# Side-chain replacements in a minibinder against a histidine kinase

The target was a histidine kinase from Verrucomicrobiota, possibly a single domain of it.

Target sequence: MKRPNTALIVDDEPHVRMYLKLILKQIGFKTFIEAKNGQEGVDFYKLRKPDLVLLDVNMPVKEGMEALEEIMQFDPTAVVVVTSSVASRQAVEQSVELGASYYIRKDTPKEEIAEQLDSLINDIWE

Starting binder sequence: NFLSKEEFERLLEENGGGREVLRELFAEASIEDLEEIIAYAERGDKYALLHIAMLVNDALRDSHKDPAFAEVVIEIARRVLREMKQ

Predicted complex (target, then binder):
């Protein structure tokens, strides 16, 4: 099976994007696209069709849930991991209903995020 | 008990390659992103500083509490920003 290589990181905080990018590099991703808001995220998804999306659901310009919905409408096979600074059952449930593949808290240690993402990748691409 | 800037720079060097690791990470950022990082560090934003410390080395995560770390982050980010504008 083809291994994932290209990731789109959608988050309005640059330190978070750097953190997630470092983690994705450690598990084998080589090409990175960065978006600062939901609309950029949708536009870059349509243009580049990355293997994986990490999508913040608390972004101000276009809320992440709206971006998630629009990406999934465009490409029902998109693999979107939702990220959040807030852990709530309601947010997790809404993400799943809209088609998210996984949900991660942004303050999770990088080894733990790497393990979670590696497990997801193995489930989807192997 | 906070460290002096010099003591903290030694700690960084011992636990992750120090200032060079931060410089290399910041060099991949845009001008706009570096300006935002500087603003976060100047405000003492604990989550921003935590993520930056963990970028260098997970063992440094408590550095986000030390004002010397914010000073190092600002200094390096500003230096990289100046280099980008030349």
């Amino acid at each position: 099976m083809k291994r994932p290589n290209t990731a789109l990181i959608v988050d309005d905080e640059p330190h978070v994007r750097m953190y997630l990018k470092l983690i994705l590099k450690q598990i084998g991703f080589k090409t990175f696209i960065e978006a600062k808001n939901g609309q950029e995220g949708v536009d870059f998804y349509k243009l580049r069709k990355p293997d994986l999306v990490l999508l913040d659901v608390n972004m101000p310009v276009k809320e992440g849930m709206e971006a998630l919905e629009e990406i999934m409408q465009f490409d029902p096979t998109a693999v979107v991991v939702v990220t959040s600074s807030v852990a709530s059952r309601q947010a997790v449930e809404q993400s799943v209903e809209l088609g998210a593949s996984y949900y991660i808290r942004k303050d999770t240690p990088k080894e733990e995020i790497a393990e979670q993402l590696d497990s997801l990748i193995n489930d989807i691409w192997e | 008990n906070f460290l002096s800037k010099e003591e903290f720079e030694r700690l960084l060097e011992e636990n992750g390659g120090g200032r060079e690791v931060l410089r290399e990470l910041f060099a991949e950022a845009s001008i706009e992103d570096l300006e935002e990082i500087i603003a976060y560090a100047e405000r003492g934003d604990k989550y921003a500083l935590l993520h930056i410390a963990m970028l260098v080395n997970d063992a440094l995560r408590d550095s986000h509490k030390d004002p010397a770390f914010a000073e190092v982050v600002i200094e390096i980010a500003r230096r990289v920003l100046r280099e980008m504008k030349q």

All structures and outcomes reported here were computed predictions, and none was verified by measurement.

## Acidic residues of helix 3

Against the target, D33T made for a far worse binder in the prediction. Binder Asp33 had rested against target Pro14 and formed a salt bridge with target Arg17, despite the like charge of target Glu34 nearby. With threonine, no reliable complex emerged, plausibly because a neutral side chain could not preserve the charge pairing.

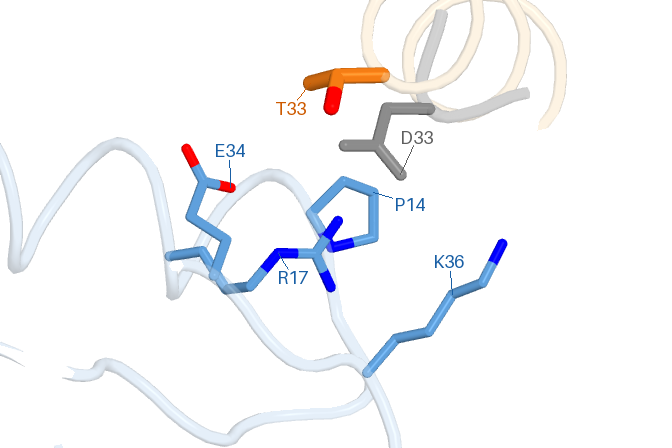
D33T beside target Pro14, Arg17, Glu34 and Lys36, with the old side chain in gray, the new one in orange and target residues in blue. Dashes in these pictures mark polar contacts in a single prediction; some don't hold up in repeat predictions, and the text doesn't count them.

Next came E32M, which sharply worsened predicted binding. Binder Glu32 had formed a salt bridge with target Lys36, an interaction unavailable to methionine. That loss may explain why the variant could not be placed with confidence. The starting design remained the best so far.

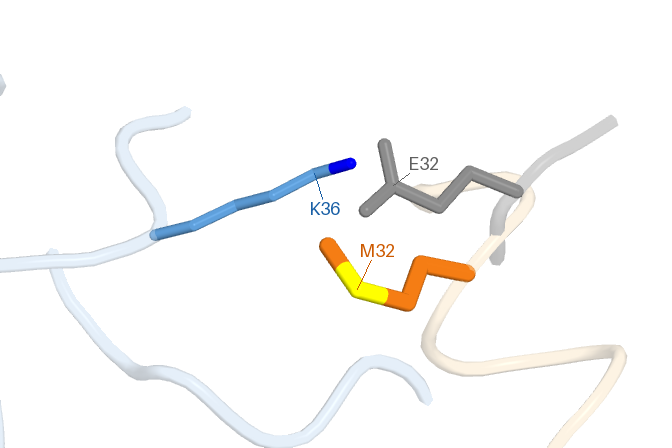
E32M near target Lys36, with the variant laid onto the earlier design's pose.

## Loops and the rim of the interface

The G16N form of the binder was predicted to grip the target more tightly, and became the best design so far. Neither glycine nor asparagine at this loop position touched the target steadily, and binder Met54 lost its contact with target Pro109. The contacts did not explain the gain.

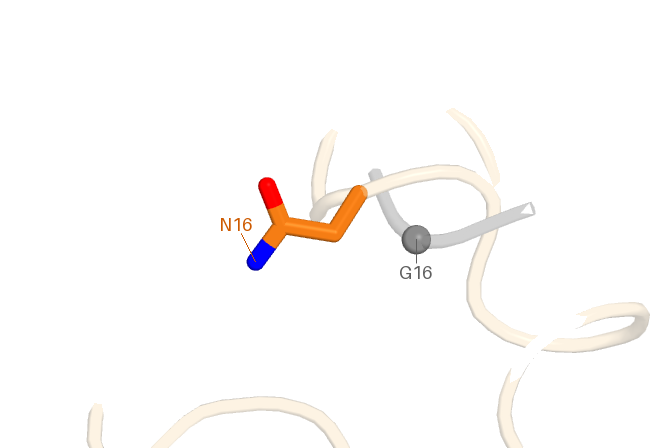
G16N, with no target residue close enough to be drawn.

The N57S variant was expected to bind about as tightly as the best design so far. Binder Asn57, in a loop, had no lasting target contact, and serine only grazed target Lys110. Binder Ile37 and Ile52 gained contacts with target Met18 and His15, respectively, without evident benefit. Asn57 was kept.

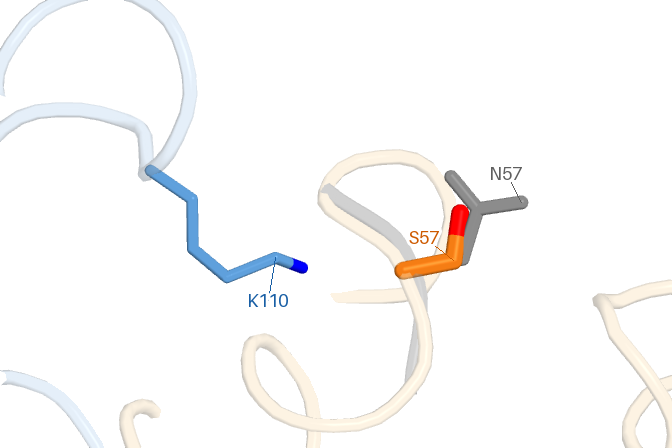
N57S near target Lys110.

The computed verdict on F8M with Y47M was improved binding, and both were carried forward. Binder position 8, in helix 1, had no steady target contact before or after. In helix 4, binder Tyr47 had lain against target Ser85, whereas the slimmer, more flexible methionine just brushed target Asp107, which binder Met54 now also reached. Neither replacement could be credited alone.

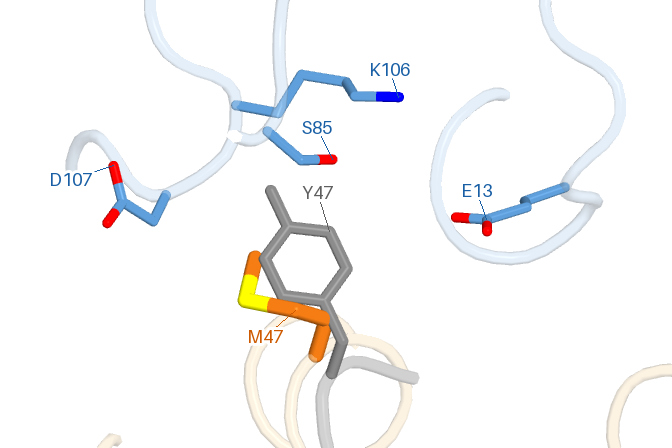
Y47M among target Glu13, Ser85, Lys106 and Asp107.

## The surface facing target Pro14 and His15

E36W made for a far worse modelled binder against the target and was discarded. Tryptophan at this helix 3 position met target Pro14, as glutamate had. Binder Ile37 even gained contact with target Met18, and binder Asp58 gained packing and a backbone hydrogen bond at target Lys110. The contacts therefore did not account for the decline, although a bulky ring may have suited this site less well than a small acidic group.

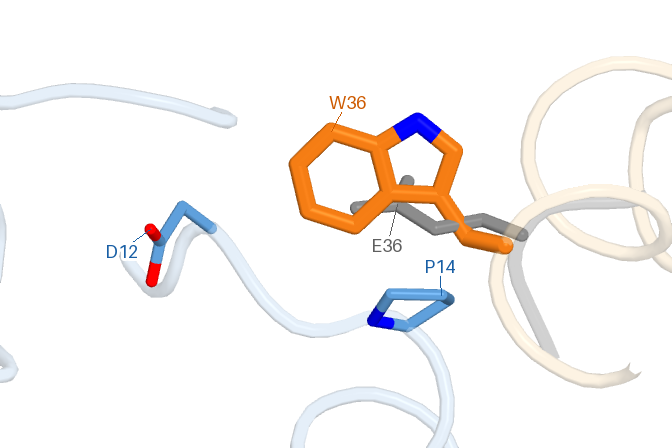
E36W beside target Asp12 and Pro14.

The next variant combined E28Q and A48N, which greatly worsened predicted binding. Binder Glu28, in helix 2, had formed a salt bridge with target Lys25, and binder Ala48, in helix 4, had sat against target His15. The variant had no dependable binding orientation and was dropped. The lost charge, crowding by the larger and more polar asparagine, or both could have been responsible.

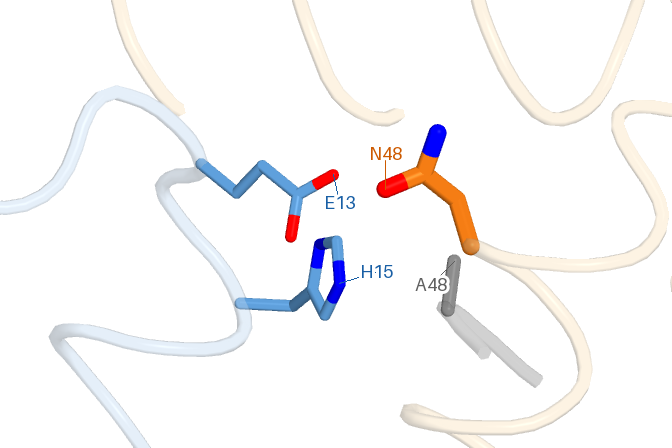
A48N beside target Glu13 and His15.

The form carrying S4D and Y40K was predicted to grip the target far less tightly and was not retained. Binder Ser4 lay in a loop without steady target contact, while binder Tyr40, in helix 3, had leaned on target His15. No convincing complex was obtained. Removal of the aromatic ring was the more obvious suspect, but its effect was not isolated.

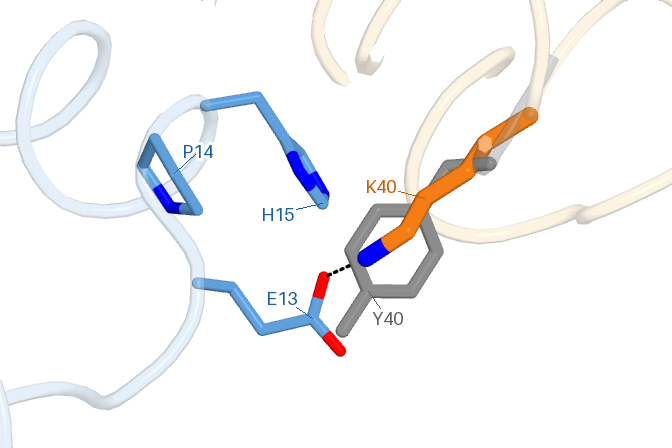
Y40K near target Glu13, Pro14 and His15.

The variant with Y40R and H51L was expected to bind far more weakly than the best design so far. Binder Tyr40 had shared target His15 with binder His51, a helix 4 residue that also touched target Val16, Tyr19 and Lys106 and hydrogen-bonded to the Lys106 backbone. Both rings were removed, and a leucine side chain cannot form that bond, which may explain why placement on the target became uncertain. Neither replacement was kept.

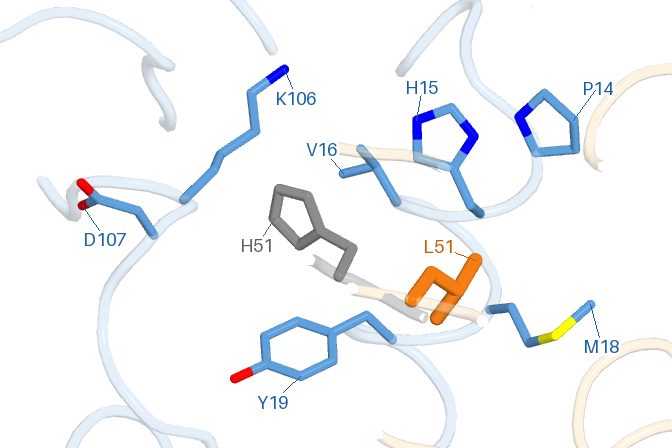
H51L near target His15, Val16, Tyr19 and Lys106, with the variant laid onto the earlier design's pose.

For D33E with I52M, the predicted verdict was essentially unchanged binding, and the pair was not adopted. Binder Glu33 kept the contact with target Pro14 and the salt bridge to target Arg17, but lost the bridge that aspartate made to target Lys36 in this design. Binder Met52, like isoleucine, only skimmed target His15, while nearby contacts were both gained and lost. The result suggested that charge mattered more than length at position 33.

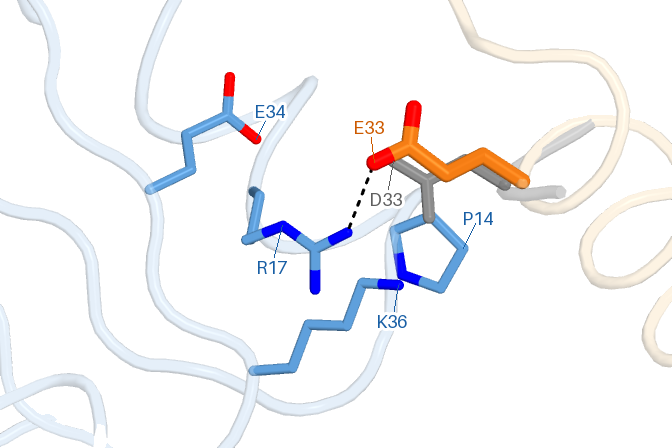
D33E beside target Pro14, Arg17, Glu34 and Lys36.

## Target Met18, Tyr19 and the Lys106–Glu111 segment

Against the target, F26D made for a far worse predicted binder and was set aside. Binder Phe26, in helix 2, had nestled against target Met18, and the aspartate variant found no well-defined position on the target. A short, charged side chain was probably a poor partner for methionine, since a carboxylate gives up favorable hydration when it approaches a nonpolar surface.

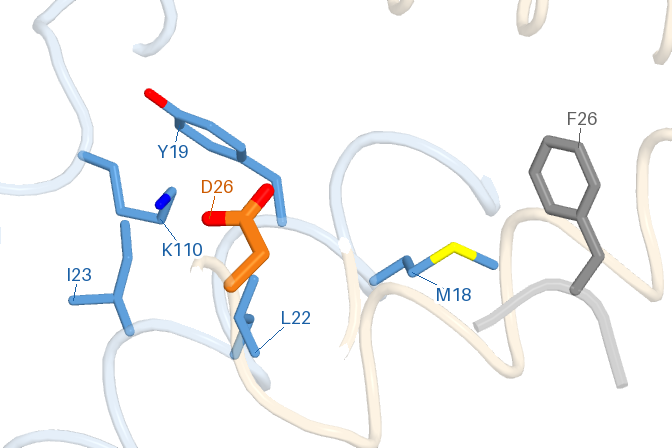
F26D near target Met18, Tyr19 and Leu22, with the variant laid onto the earlier design's pose.

Then came H51K with M54I, which worsened modelled binding. Binder Lys51 still reached target His15, Val16 and Tyr19, but lost both the packing and the backbone hydrogen bond at target Lys106. Binder Ile54 stayed on target Tyr19 and exchanged target Asp107 for Lys110. The missing hydrogen bond or the branched shape of isoleucine may have contributed, and both replacements were dropped.

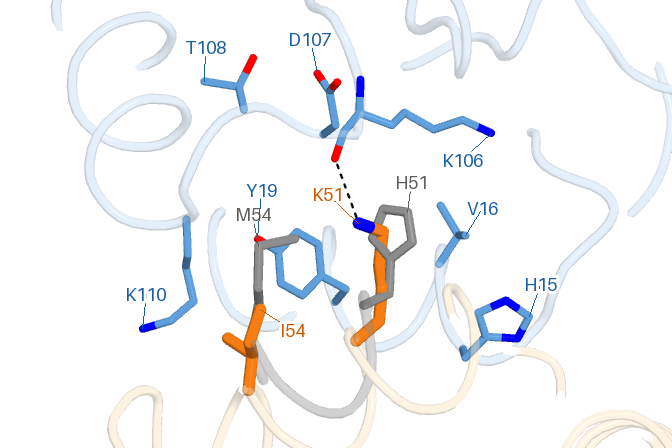
H51K and M54I among target His15, Val16, Tyr19, Lys106, Asp107 and Lys110.

The D58S form was computed to hold the target less tightly, so aspartate was kept. Binder Asp58, in a loop, had rested on target Pro109, whereas serine instead hydrogen-bonded to target Glu111. The new bond apparently did not make up for the lost packing or negative charge.

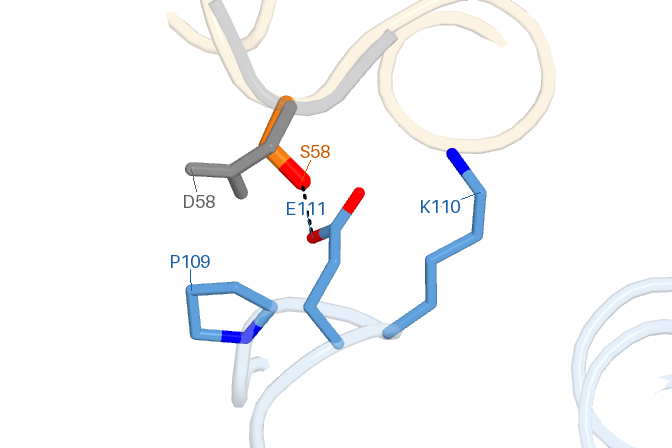
D58S beside target Pro109, Lys110 and Glu111.

## Helix 4 and positions away from the contact surface

The A70Q variant was expected to bind more tightly than the best design so far, and took its place. Binder position 70, in helix 6, made no steady target contact with either side chain. Elsewhere, binder Met47 gained contact with target Asp107, binder Leu55 reached target Leu22, and binder Asp58 hydrogen-bonded to the backbone of target Lys110. Binder His51 and Met54 lost target Val16 and Asp107, respectively. Any benefit was presumably indirect.

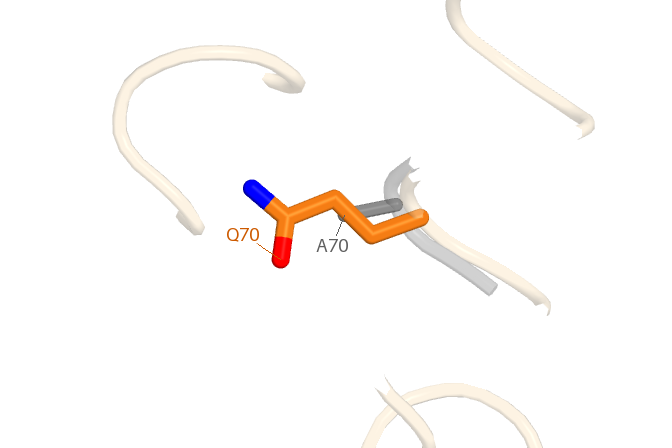
A70Q, with no target residue near enough to be shown.

The modelled verdict on A41L with I52M was improved binding, and both were carried forward. Binder position 41, in helix 3, remained without steady target contact, while binder Met52 settled against target His15, which isoleucine had scarcely reached. Binder Ile37 and Met47 gained target Met18 and Lys106, respectively, and binder His51 traded packing on target His15 and Lys106 for Val16. Because I52M had brought no gain alongside D33E, the improvement may have depended on Leu41 or on the surrounding sequence.

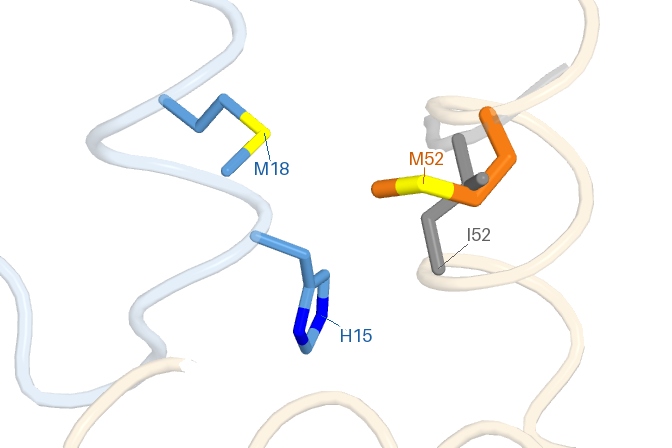
I52M beside target His15 and Met18.

## Helices 3 and 4 around target Glu13 and Tyr19

Y40K with H51L made for a far worse binder against the target in the prediction, and the pair was rejected. Binder Tyr40 had by now covered target Glu13 and His15, and lysine kept the His15 contact while forming a salt bridge to Glu13. Binder Leu51 touched target His15, Val16 and Tyr19 but lacked the hydrogen bond to target Lys106. The added charge pair apparently could not offset the loss of the rings and that bond.

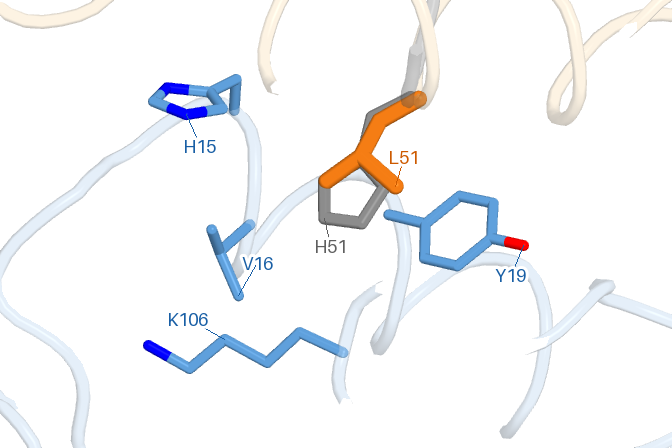
H51L among target His15, Val16, Tyr19 and Lys106.

Another variant paired Y40R with M54L, which greatly worsened computed binding and was likewise rejected. Binder Arg40 retained contact with target Glu13 and His15 and added a salt bridge to Glu13. Binder Leu54 kept target Tyr19, lost target Pro109 and made a backbone hydrogen bond to target Lys110. Binder Asp45 also approached the like-charged target Glu13, and binder Asp33 lost its bridge to target Lys36. The result fitted a preference for tyrosine at position 40, although M54L could have shared the blame.

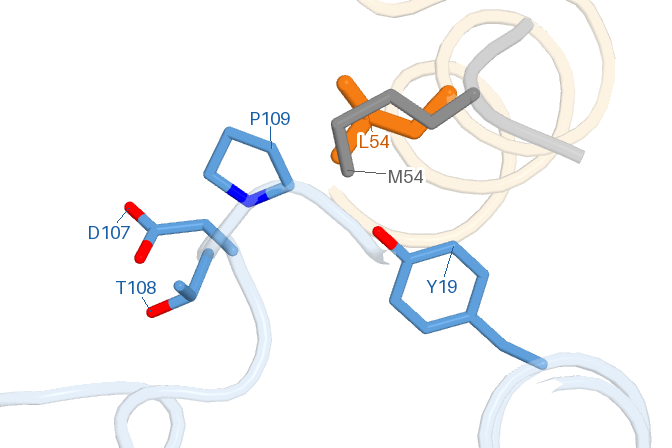
M54L near target Tyr19, Asp107, Thr108 and Pro109.

## Acidic positions beside target Pro14 and Pro109

The E36D form was predicted to grip the target about as tightly as before, and glutamate was retained. Aspartate preserved both the negative charge and the contact with target Pro14, suggesting that the extra length of binder Glu36 was dispensable.

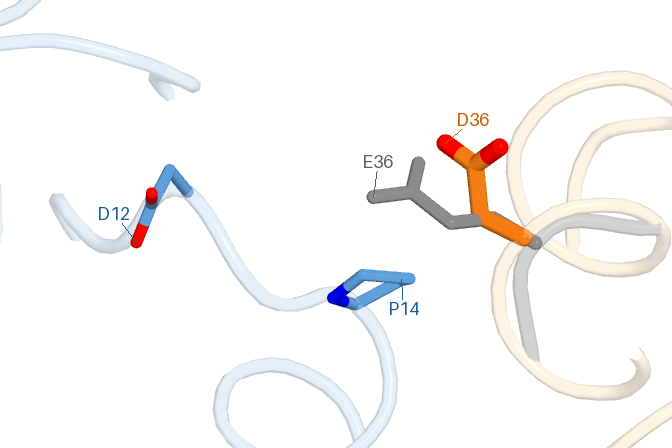
E36D beside target Asp12 and Pro14.

The variant with D33T and D58E was expected to bind more weakly than the best design so far and was not kept. Binder Thr33 lost the salt bridges to target Arg17 and Lys36 and hardly reached target Pro14. Binder Glu58 stayed on target Pro109 but lost the hydrogen bonds to the backbone of target Lys110 and Glu111. Either loss could have mattered. Binder Glu36 took up a bridge to target Lys36, which perhaps helped make the decline milder than for D33T in the starting design.

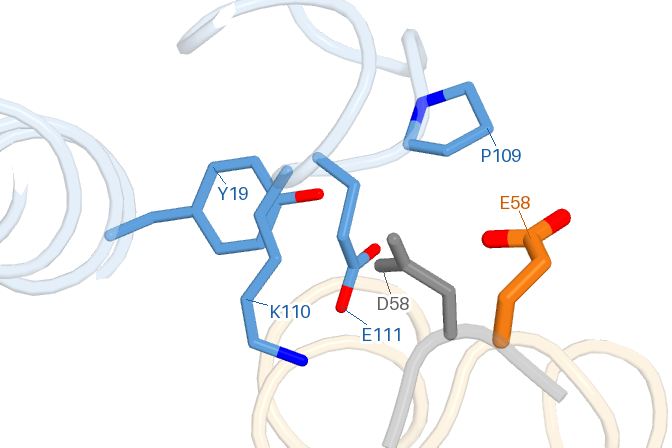
D58E near target Tyr19, Pro109, Lys110 and Glu111.

## The interface as a whole

The best design overall carried F8M, G16N, A41L, Y47M, I52M and A70Q. It was predicted to bind far better than the starting design, and its interface was modelled with confidence.

Final binder sequence: NFLSKEEMERLLEENNGGREVLRELFAEASIEDLEEIIAYLERGDKMALLHMAMLVNDALRDSHKDPAFQEVVIEIARRVLREMKQ

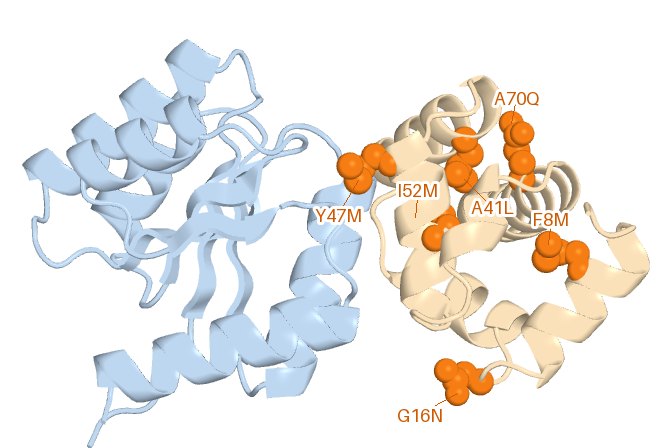
The whole final complex, with the target in pale blue, the binder in pale orange and the side chains that differ from the start as orange spheres.

The predictions favored a largely nonpolar center over target Pro14, His15, Met18, Tyr19 and Leu22, supplied by binder Leu25, Phe26, Ile37, Ala48, Met52, Met54 and Leu55. They also favored binder Tyr40 against target Glu13 and His15, and binder His51 with its hydrogen bond to the backbone of target Lys106. Every variant that replaced either ring fared worse, although each carried a second replacement.

Around that center, the predictions favored acidic binder residues: Glu32 facing target Lys36, aspartate or glutamate at 33 facing target Arg17 and, less certainly, Glu28 facing target Lys25. Either acid served at binder position 36, and aspartate was preferred at 58, beside target Pro109 to Glu111. They disfavored aspartate at binder position 26, tryptophan at 36, neutral replacements at 32, 33 or 58, and variants with lysine or arginine at 40, even when a new salt bridge formed. Binder Asn16 and Gln70 improved predicted binding without steady target contact, so positions outside the interface also deserved attention.